# Substitutions in a minibinder against a Treponema C39 peptidase

The target is a C39 family peptidase from Treponema, possibly a single domain of it: MDFQDGFKCSGFSFAFVMRHWNISADGNSAYEKMPNKMRGGYVYPKGIFNFLSKNGFKVKYCRGNLNSLKNAVATGNPVIAMIKIRPDKNWLHYVPVVGYDGQNIFVAESLAELSNCNEPHYNRRIPAKEFKKLWNTAMPKMPLYANTFFTVER

The starting design is a 76-residue minibinder: MVKSVKFKVEEYRGKPVLKLDIDDDILGQIMYIFLDDGVSFEKARKIAKEGNKEVKGKTILEVAKIVKKLQKKAIN

The two are predicted to dock like this:
């Protein structure tokens, strides 16, 4: 899938949340149902919030720092971060954040070309310093949206 | 220009957070802004009061700049 033509990562992040509670879900079909899409297919954060809420989850949209993100992940509930695909491009991406250590953030990556490991619970390790650069996602179309993530409870 | 913007202090897991409520047709949503661990409820309330004063009559781009400034004030 070409990132320039579609932003279906929101659907795959939703499917990840569903599977966390053993509910079958398909990322492509979820994406097609999501509201609040930009021209070009990227789902606004409002759309992810609305779709998760419609499906019975308790959702908070948060802005913070690495410490607040790690604290949210440590609860064991699903966390979805909005990041750039590359630090030098405003190509936005949603990824589940599943863990961390002293040096890295661990994500469940739905884009095969961004995978860099083969662990049981995550397939991408991002150095914390690099993650902070990718996580700086504020732009003219979404000027408030840097260092943001969703927390999802059932 | 946004229809309304409001800051409120709430408690999350024993700590203050800023709840930012933006009424805007495209970008409007509630956002929970996490503060540094050392920020007291008293300081958080002062930040929210300042934020509410500053955001009156502002565009969404101007509100974003105000939020960034307020977060810097909340850093140790």

The site joins a target strand, K60 to R63, with a target loop, P140 to Y145, and includes Y44 and K46. Binder Y32 and F34, in and just after strand 3, form backbone hydrogen bonds with the target strand. Binder L20 and I22 in strand 2, with I60, L61, A64 and V67 in helix 2, gather around target P143 and L144.

All structures and changes in binding here come from computation, not experiment. Each variant alters the binder and is compared with the working design, the best so far, which changes only when a variant outranks it.

## Y32H + F34L

What happens when two aromatic residues in and just after strand 3 become smaller?

Result: The pair is predicted to be strongly deleterious, and the variant cannot be placed reliably on the target. In the working design, Y32 lies against target K60, and F34 against target C62, S68 and F149. Their backbones pair with target Y61 and R63. Smaller side chains may leave that pairing poorly supported, though either substitution could be responsible.

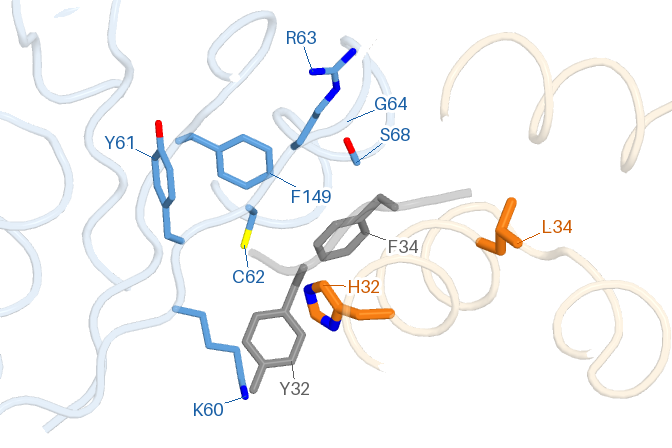
Y32H + F34L laid onto the earlier design's pose near target K60 to G64, S68 and F149, with old side chains gray, new ones orange and target residues blue. In every panel, a dashed line is a polar contact in that particular model; the text counts only contacts that most of the models share.

## I60M

How does methionine compare with isoleucine in helix 2?

Result: I60M is predicted to be neutral. Both side chains rest against target P143 and L144, suggesting that this nonpolar patch accepts a flexible chain as readily as a branched one.

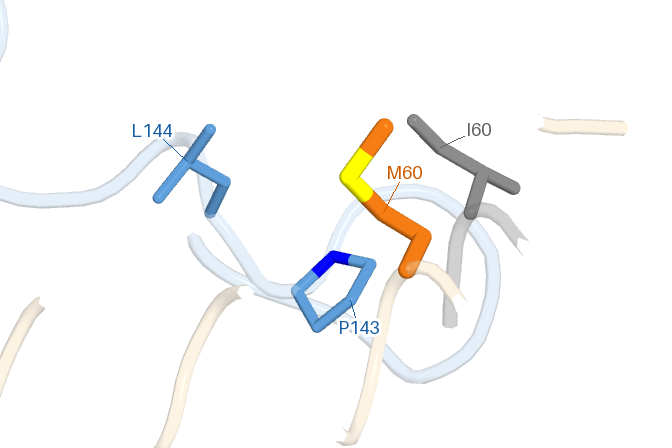
I60M beside target P143 and L144.

## A64R

What does a long, charged side chain do at this helix 2 position?

Result: A64R ranks worse. Arginine keeps alanine's contacts with target P143 and L144 and adds a hydrogen bond to the P143 backbone, while binder R13 reaches target T75. The cost of fitting a large, charged group against a nonpolar surface may outweigh these gains.

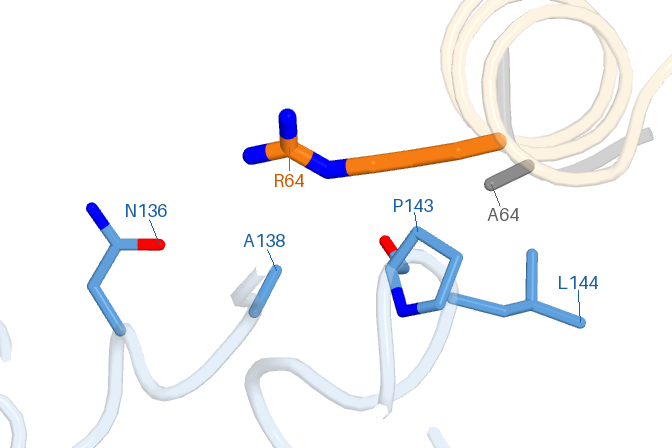
A64R with target N136, A138, P143 and L144.

## D37P + L61I

What follows from a proline in a loop and an isoleucine in helix 2?

Result: The predicted ranking hardly moves. D37 only grazes target N67, and proline makes no lasting contact. I61 meets target P143 as leucine does, so the nonpolar contact there is conserved.

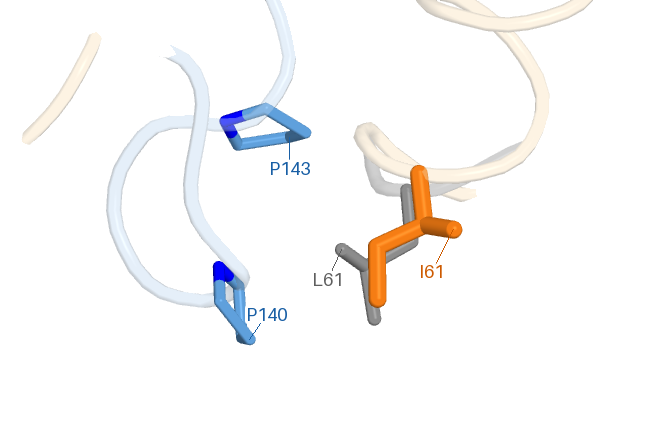
L61I near target P140 and P143.

## D24Y

How does the design fare with tyrosine replacing an aspartate in strand 2?

Result: D24Y is predicted to be beneficial and becomes the working design. Aspartate brushes target K46, while tyrosine has no persistent target contact in this model. Elsewhere, binder R13 gains contact with target T75, and the backbone of binder D25 loses its hydrogen bond to target K46. These contacts do not explain the gain, which may be indirect.

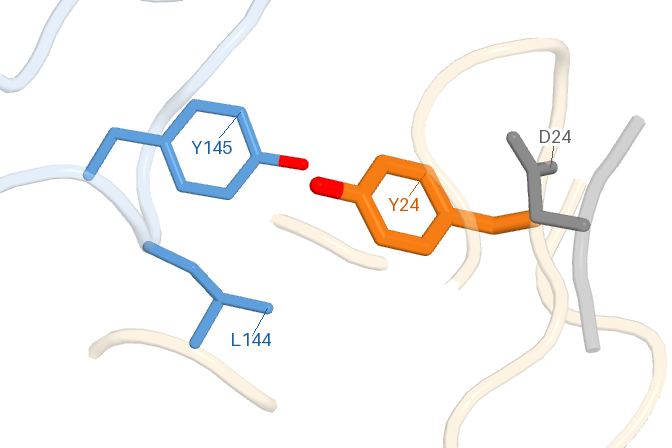
D24Y with target L144 and Y145.

## I22M + I26K

What is the effect of methionine in strand 2 together with lysine in the following loop?

Result: The pair is computed to be neutral. M22 touches target L144 more lightly than isoleucine does, and position 26 trades contact with target Y44 for a slight approach to K46. Binder L27 gains target K141, but binder L20 and I60 lose target L144, and binder V67 loses target R63. The contacts do not show why these losses cost so little.

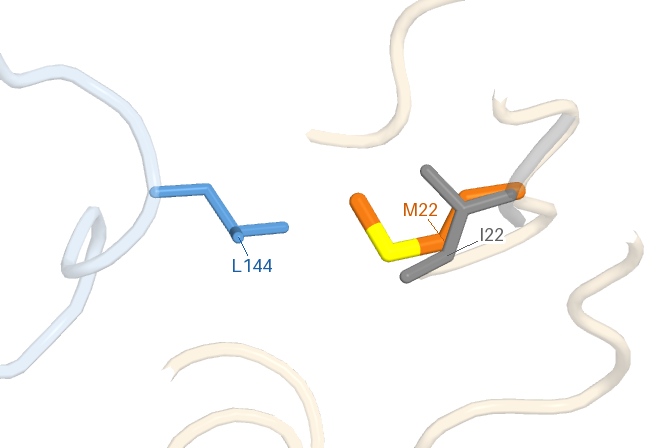
I22M next to target L144.

## L20R + L61I

What if leucines in strand 2 and helix 2 become arginine and isoleucine?

Result: This variant is a far poorer predicted binder, with no dependable binding position. In the working design, L20 contacts target L144 and L61 contacts target P143. Since L61I was tolerated alongside D37P, the likelier cause is the charge introduced into the nonpolar cluster by L20R, although that substitution is not tested alone.

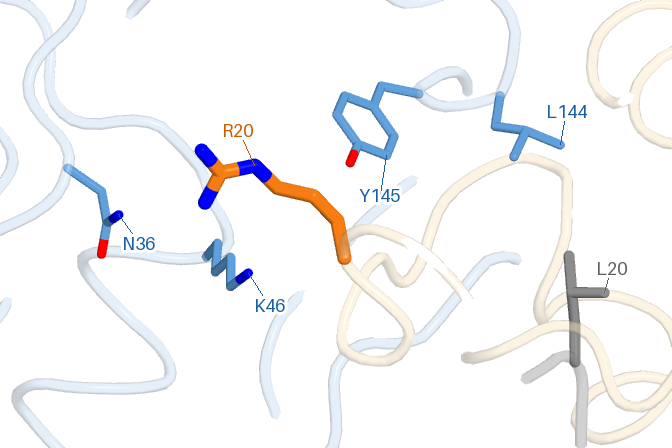
L20R laid onto the earlier design's pose, with target N36, K46, L144 and Y145.

## L27I + I60H

How do isoleucine in strand 3 and histidine in helix 2 fare together?

Result: The combination is computed to be unfavorable. I27 keeps leucine's contacts with target Y44 and M142 and the backbone hydrogen bond to Y145, but exchanges packing against Y145 for K141. H60 stays on target P143 and hydrogen-bonds to the P140 backbone, yet leaves L144. Binder L20 and I22 also lose L144, and binder D37 loses a hydrogen bond to target N67. Poorer enclosure of L144 is a plausible cause, but neither substitution is isolated.

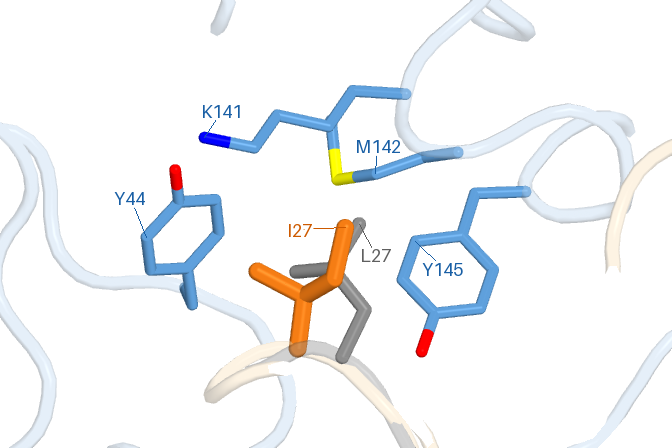
L27I among target Y44, K141, M142 and Y145.

## L20K + A64Q

What comes of lysine in strand 2 and glutamine in helix 2?

Result: Binding is predicted to weaken sharply, and no trustworthy complex emerges. The original L20 contacts target L144, and A64 sits against target P143 and L144. Both replacements bring long, polar side chains to this nonpolar patch. The outcome echoes the variants containing L20R and A64R, so both positions may contribute.

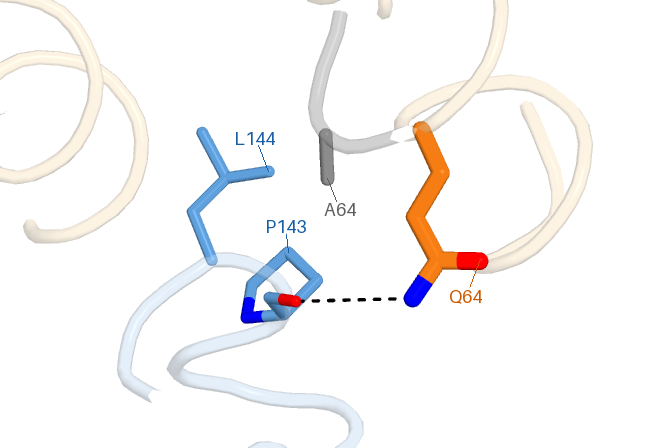
A64Q beside target P143 and L144.

## L27E + M31Q

What happens when two nonpolar residues in strand 3 become polar?

Result: The pair is predicted to strengthen binding and joins D24Y in the working design. E27 keeps contact with target Y44 and gives up leucine's packing against M142 and Y145, while hydrogen-bonding to Y145. Methionine 31 lies against target Y61, R63, L144 and Y145; glutamine retains Y61 and hydrogen-bonds to the L144 backbone.

Binder I26, I33 and L61 gain contacts with target K141, R63 and P140, respectively, while binder D37 loses its bond to target N67. Polar groups probably suit this region because a tyrosine hydroxyl and loop backbone offer partners, but the credit belongs to the pair.

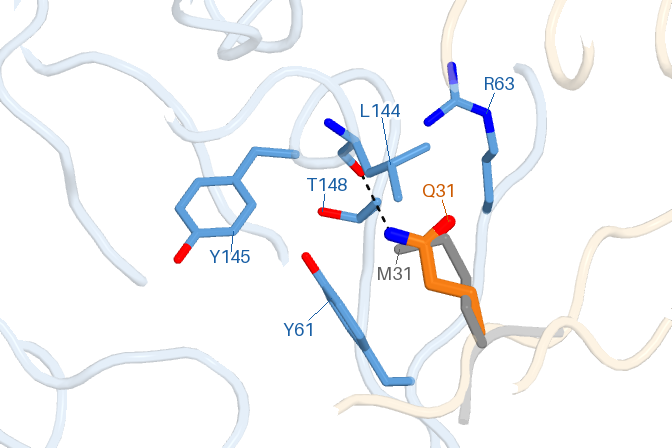
M31Q with target Y61, R63, L144, Y145 and T148.

## M1G + V63I

What is the effect of glycine at the N-terminus and isoleucine in helix 2?

Result: The variant ranks about level with the working design. Neither binder position maintains a target contact before or after, which fits the lack of change.

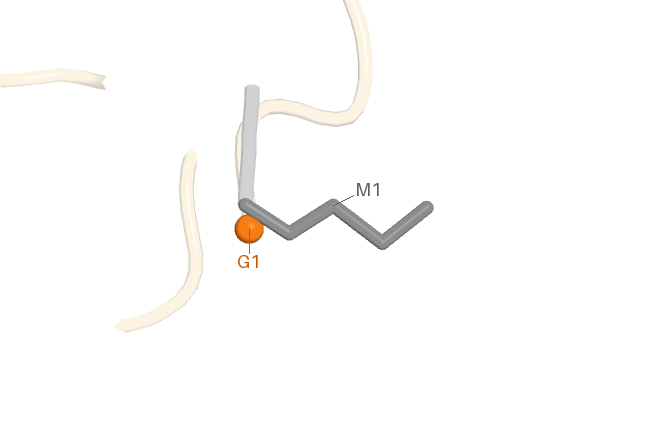
M1G, with no target residue near enough to draw.

## T59S

How does serine compare with threonine in the loop before helix 2?

Result: T59S is predicted to be neutral. It removes a methyl group and keeps the hydroxyl, at a position where neither residue engages the target consistently.

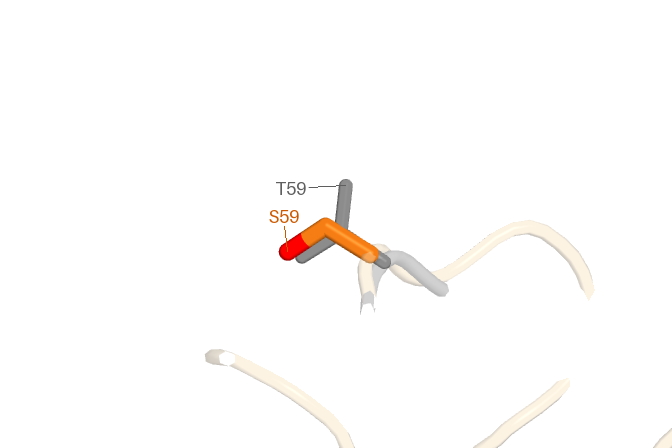
T59S, with no target residue within drawing range.

## E27N

What does a shorter, uncharged side chain do here in strand 3?

Result: E27N is a poorer predicted binder. Asparagine still contacts target Y44 and hydrogen-bonds to Y145, but binder I26 loses target K141. Glutamate's reach, or its negative charge near target K46 and K141, may matter, although no salt bridge is seen.

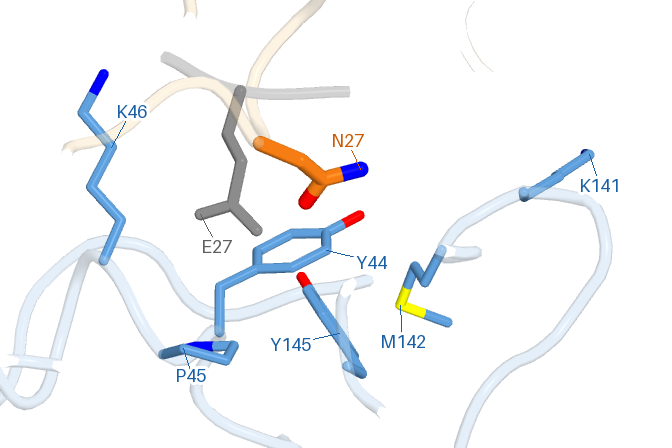
E27N with target Y44, P45, K46, K141, M142 and Y145.

## Q31W

How does a large aromatic residue fare in strand 3?

Result: Q31W is predicted to be deleterious. Tryptophan spreads across target Y61, L144, Y145 and T148 but lacks glutamine's hydrogen bond to the L144 backbone. Binder E27 shifts from target Y44 to K46, the backbone of binder G28 bonds to K46, and binder I33 loses target R63. The broader contact apparently fails to repay the lost bond and rearrangement.

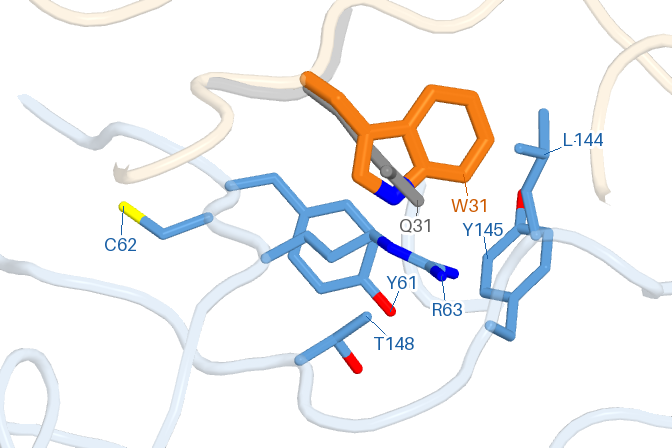
Q31W among target Y61, C62, R63, L144, Y145 and T148.

## A64V

What happens with a modestly larger nonpolar residue in helix 2?

Result: A64V is computed to be unfavorable. Alanine in the current working design contacts only target P143, and valine adds L144, which binder Q29 also reaches. However, binder E27, L61 and V67 lose target Y44, P140 and L144, respectively. Together with the arginine and glutamine variants, this suggests little spare room at position 64, whatever the polarity.

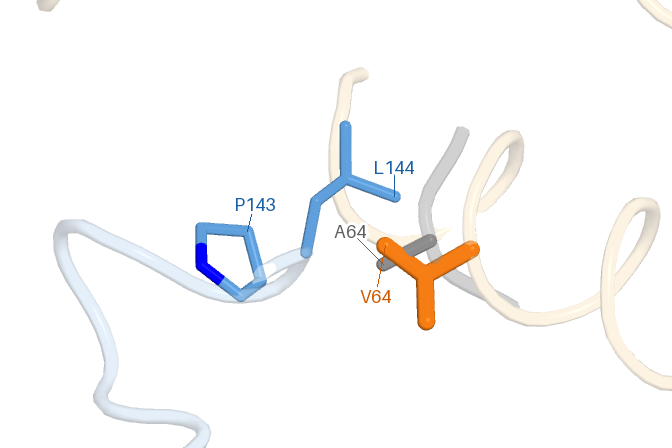
A64V against target P143 and L144.

## Y24L

How does leucine compare with tyrosine in strand 2?

Result: Y24L ranks worse. Tyrosine now skims target K141, M142 and Y145, whereas leucine settles against M142 alone. Binder E27 gains target K46, and binder L61 loses target P140. Tyrosine thus outranks both aspartate and leucine, perhaps by helping to position the binder along the target loop, but its faint contacts leave the reason uncertain.

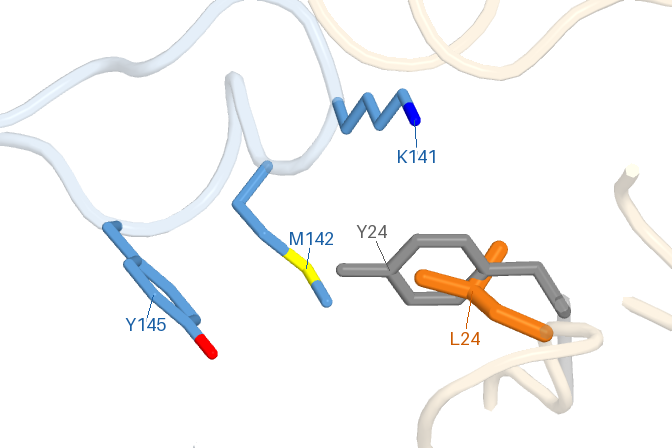
Y24L near target K141, M142 and Y145.

## R13E + E27Q

What follows from reversing a charge in a loop and removing one in strand 3?

Result: The pair is predicted to weaken binding. R13 lies against target T75 and forms a salt bridge with target E153; E13 loses the bridge and only grazes T75. Q27 keeps target Y44, adds M142 and pairs its backbone with K46, but loses the hydrogen bond to Y145.

Binder D25 and the G28 backbone bond to target Y145 instead, and binder I30 gains target Y61. Binder I22, I26 and Q31 lose target L144, K141 and Y61, respectively. Repulsion from E153 and the missing charge at position 27 are both plausible causes, and this variant cannot separate them.

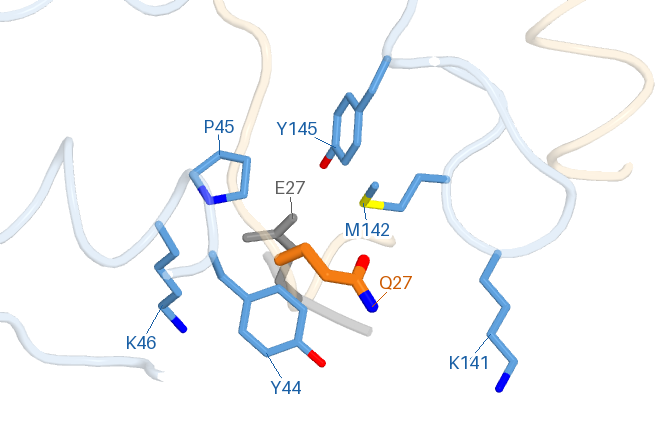
E27Q with target Y44, P45, K46, K141, M142 and Y145.

## What the target wants from a binder

The best design carries D24Y + L27E + M31Q. It is a far better predicted binder than the starting design, and its interface is modelled with confidence.

Its sequence is: MVKSVKFKVEEYRGKPVLKLDIDYDIEGQIQYIFLDDGVSFEKARKIAKEGNKEVKGKTILEVAKIVKKLQKKAIN

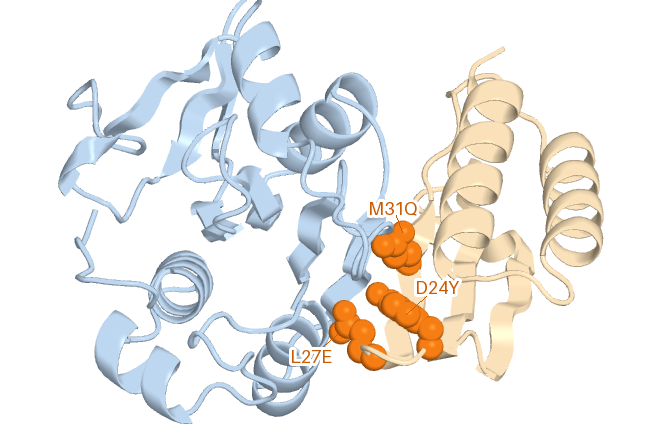
The whole final complex, with the target pale blue, the binder pale orange and side chains that differ from the start as orange spheres.

The predictions favor backbone pairing with target Y61 and R63, supported by aromatic binder residues Y32 and F34. Binder I33, V67 and Q71 also meet target R63, the last through a hydrogen bond.

Around target P143 and L144, they favor nonpolar side chains at binder positions 20, 22, 60, 61 and 67, with a small alanine at 64. Conservative exchanges at 22, 60 and 61 appear tolerable.

Polar residues are favored where they find partners: binder E27 with target Y145, Q31 with the target L144 backbone, and R13 with target E153. Tyrosine is the best residue tried at position 24, for unclear reasons.

The predictions argue against enlarging position 64, putting tryptophan at 31 or shortening E27 to asparagine. On evidence from paired substitutions, they also disfavor a positive charge at 20, shrinking both aromatics at 32 and 34, and the combinations L27I + I60H and R13E + E27Q. Added contacts alone are a poor guide, since larger residues at 31 and 64 make new ones yet rank worse.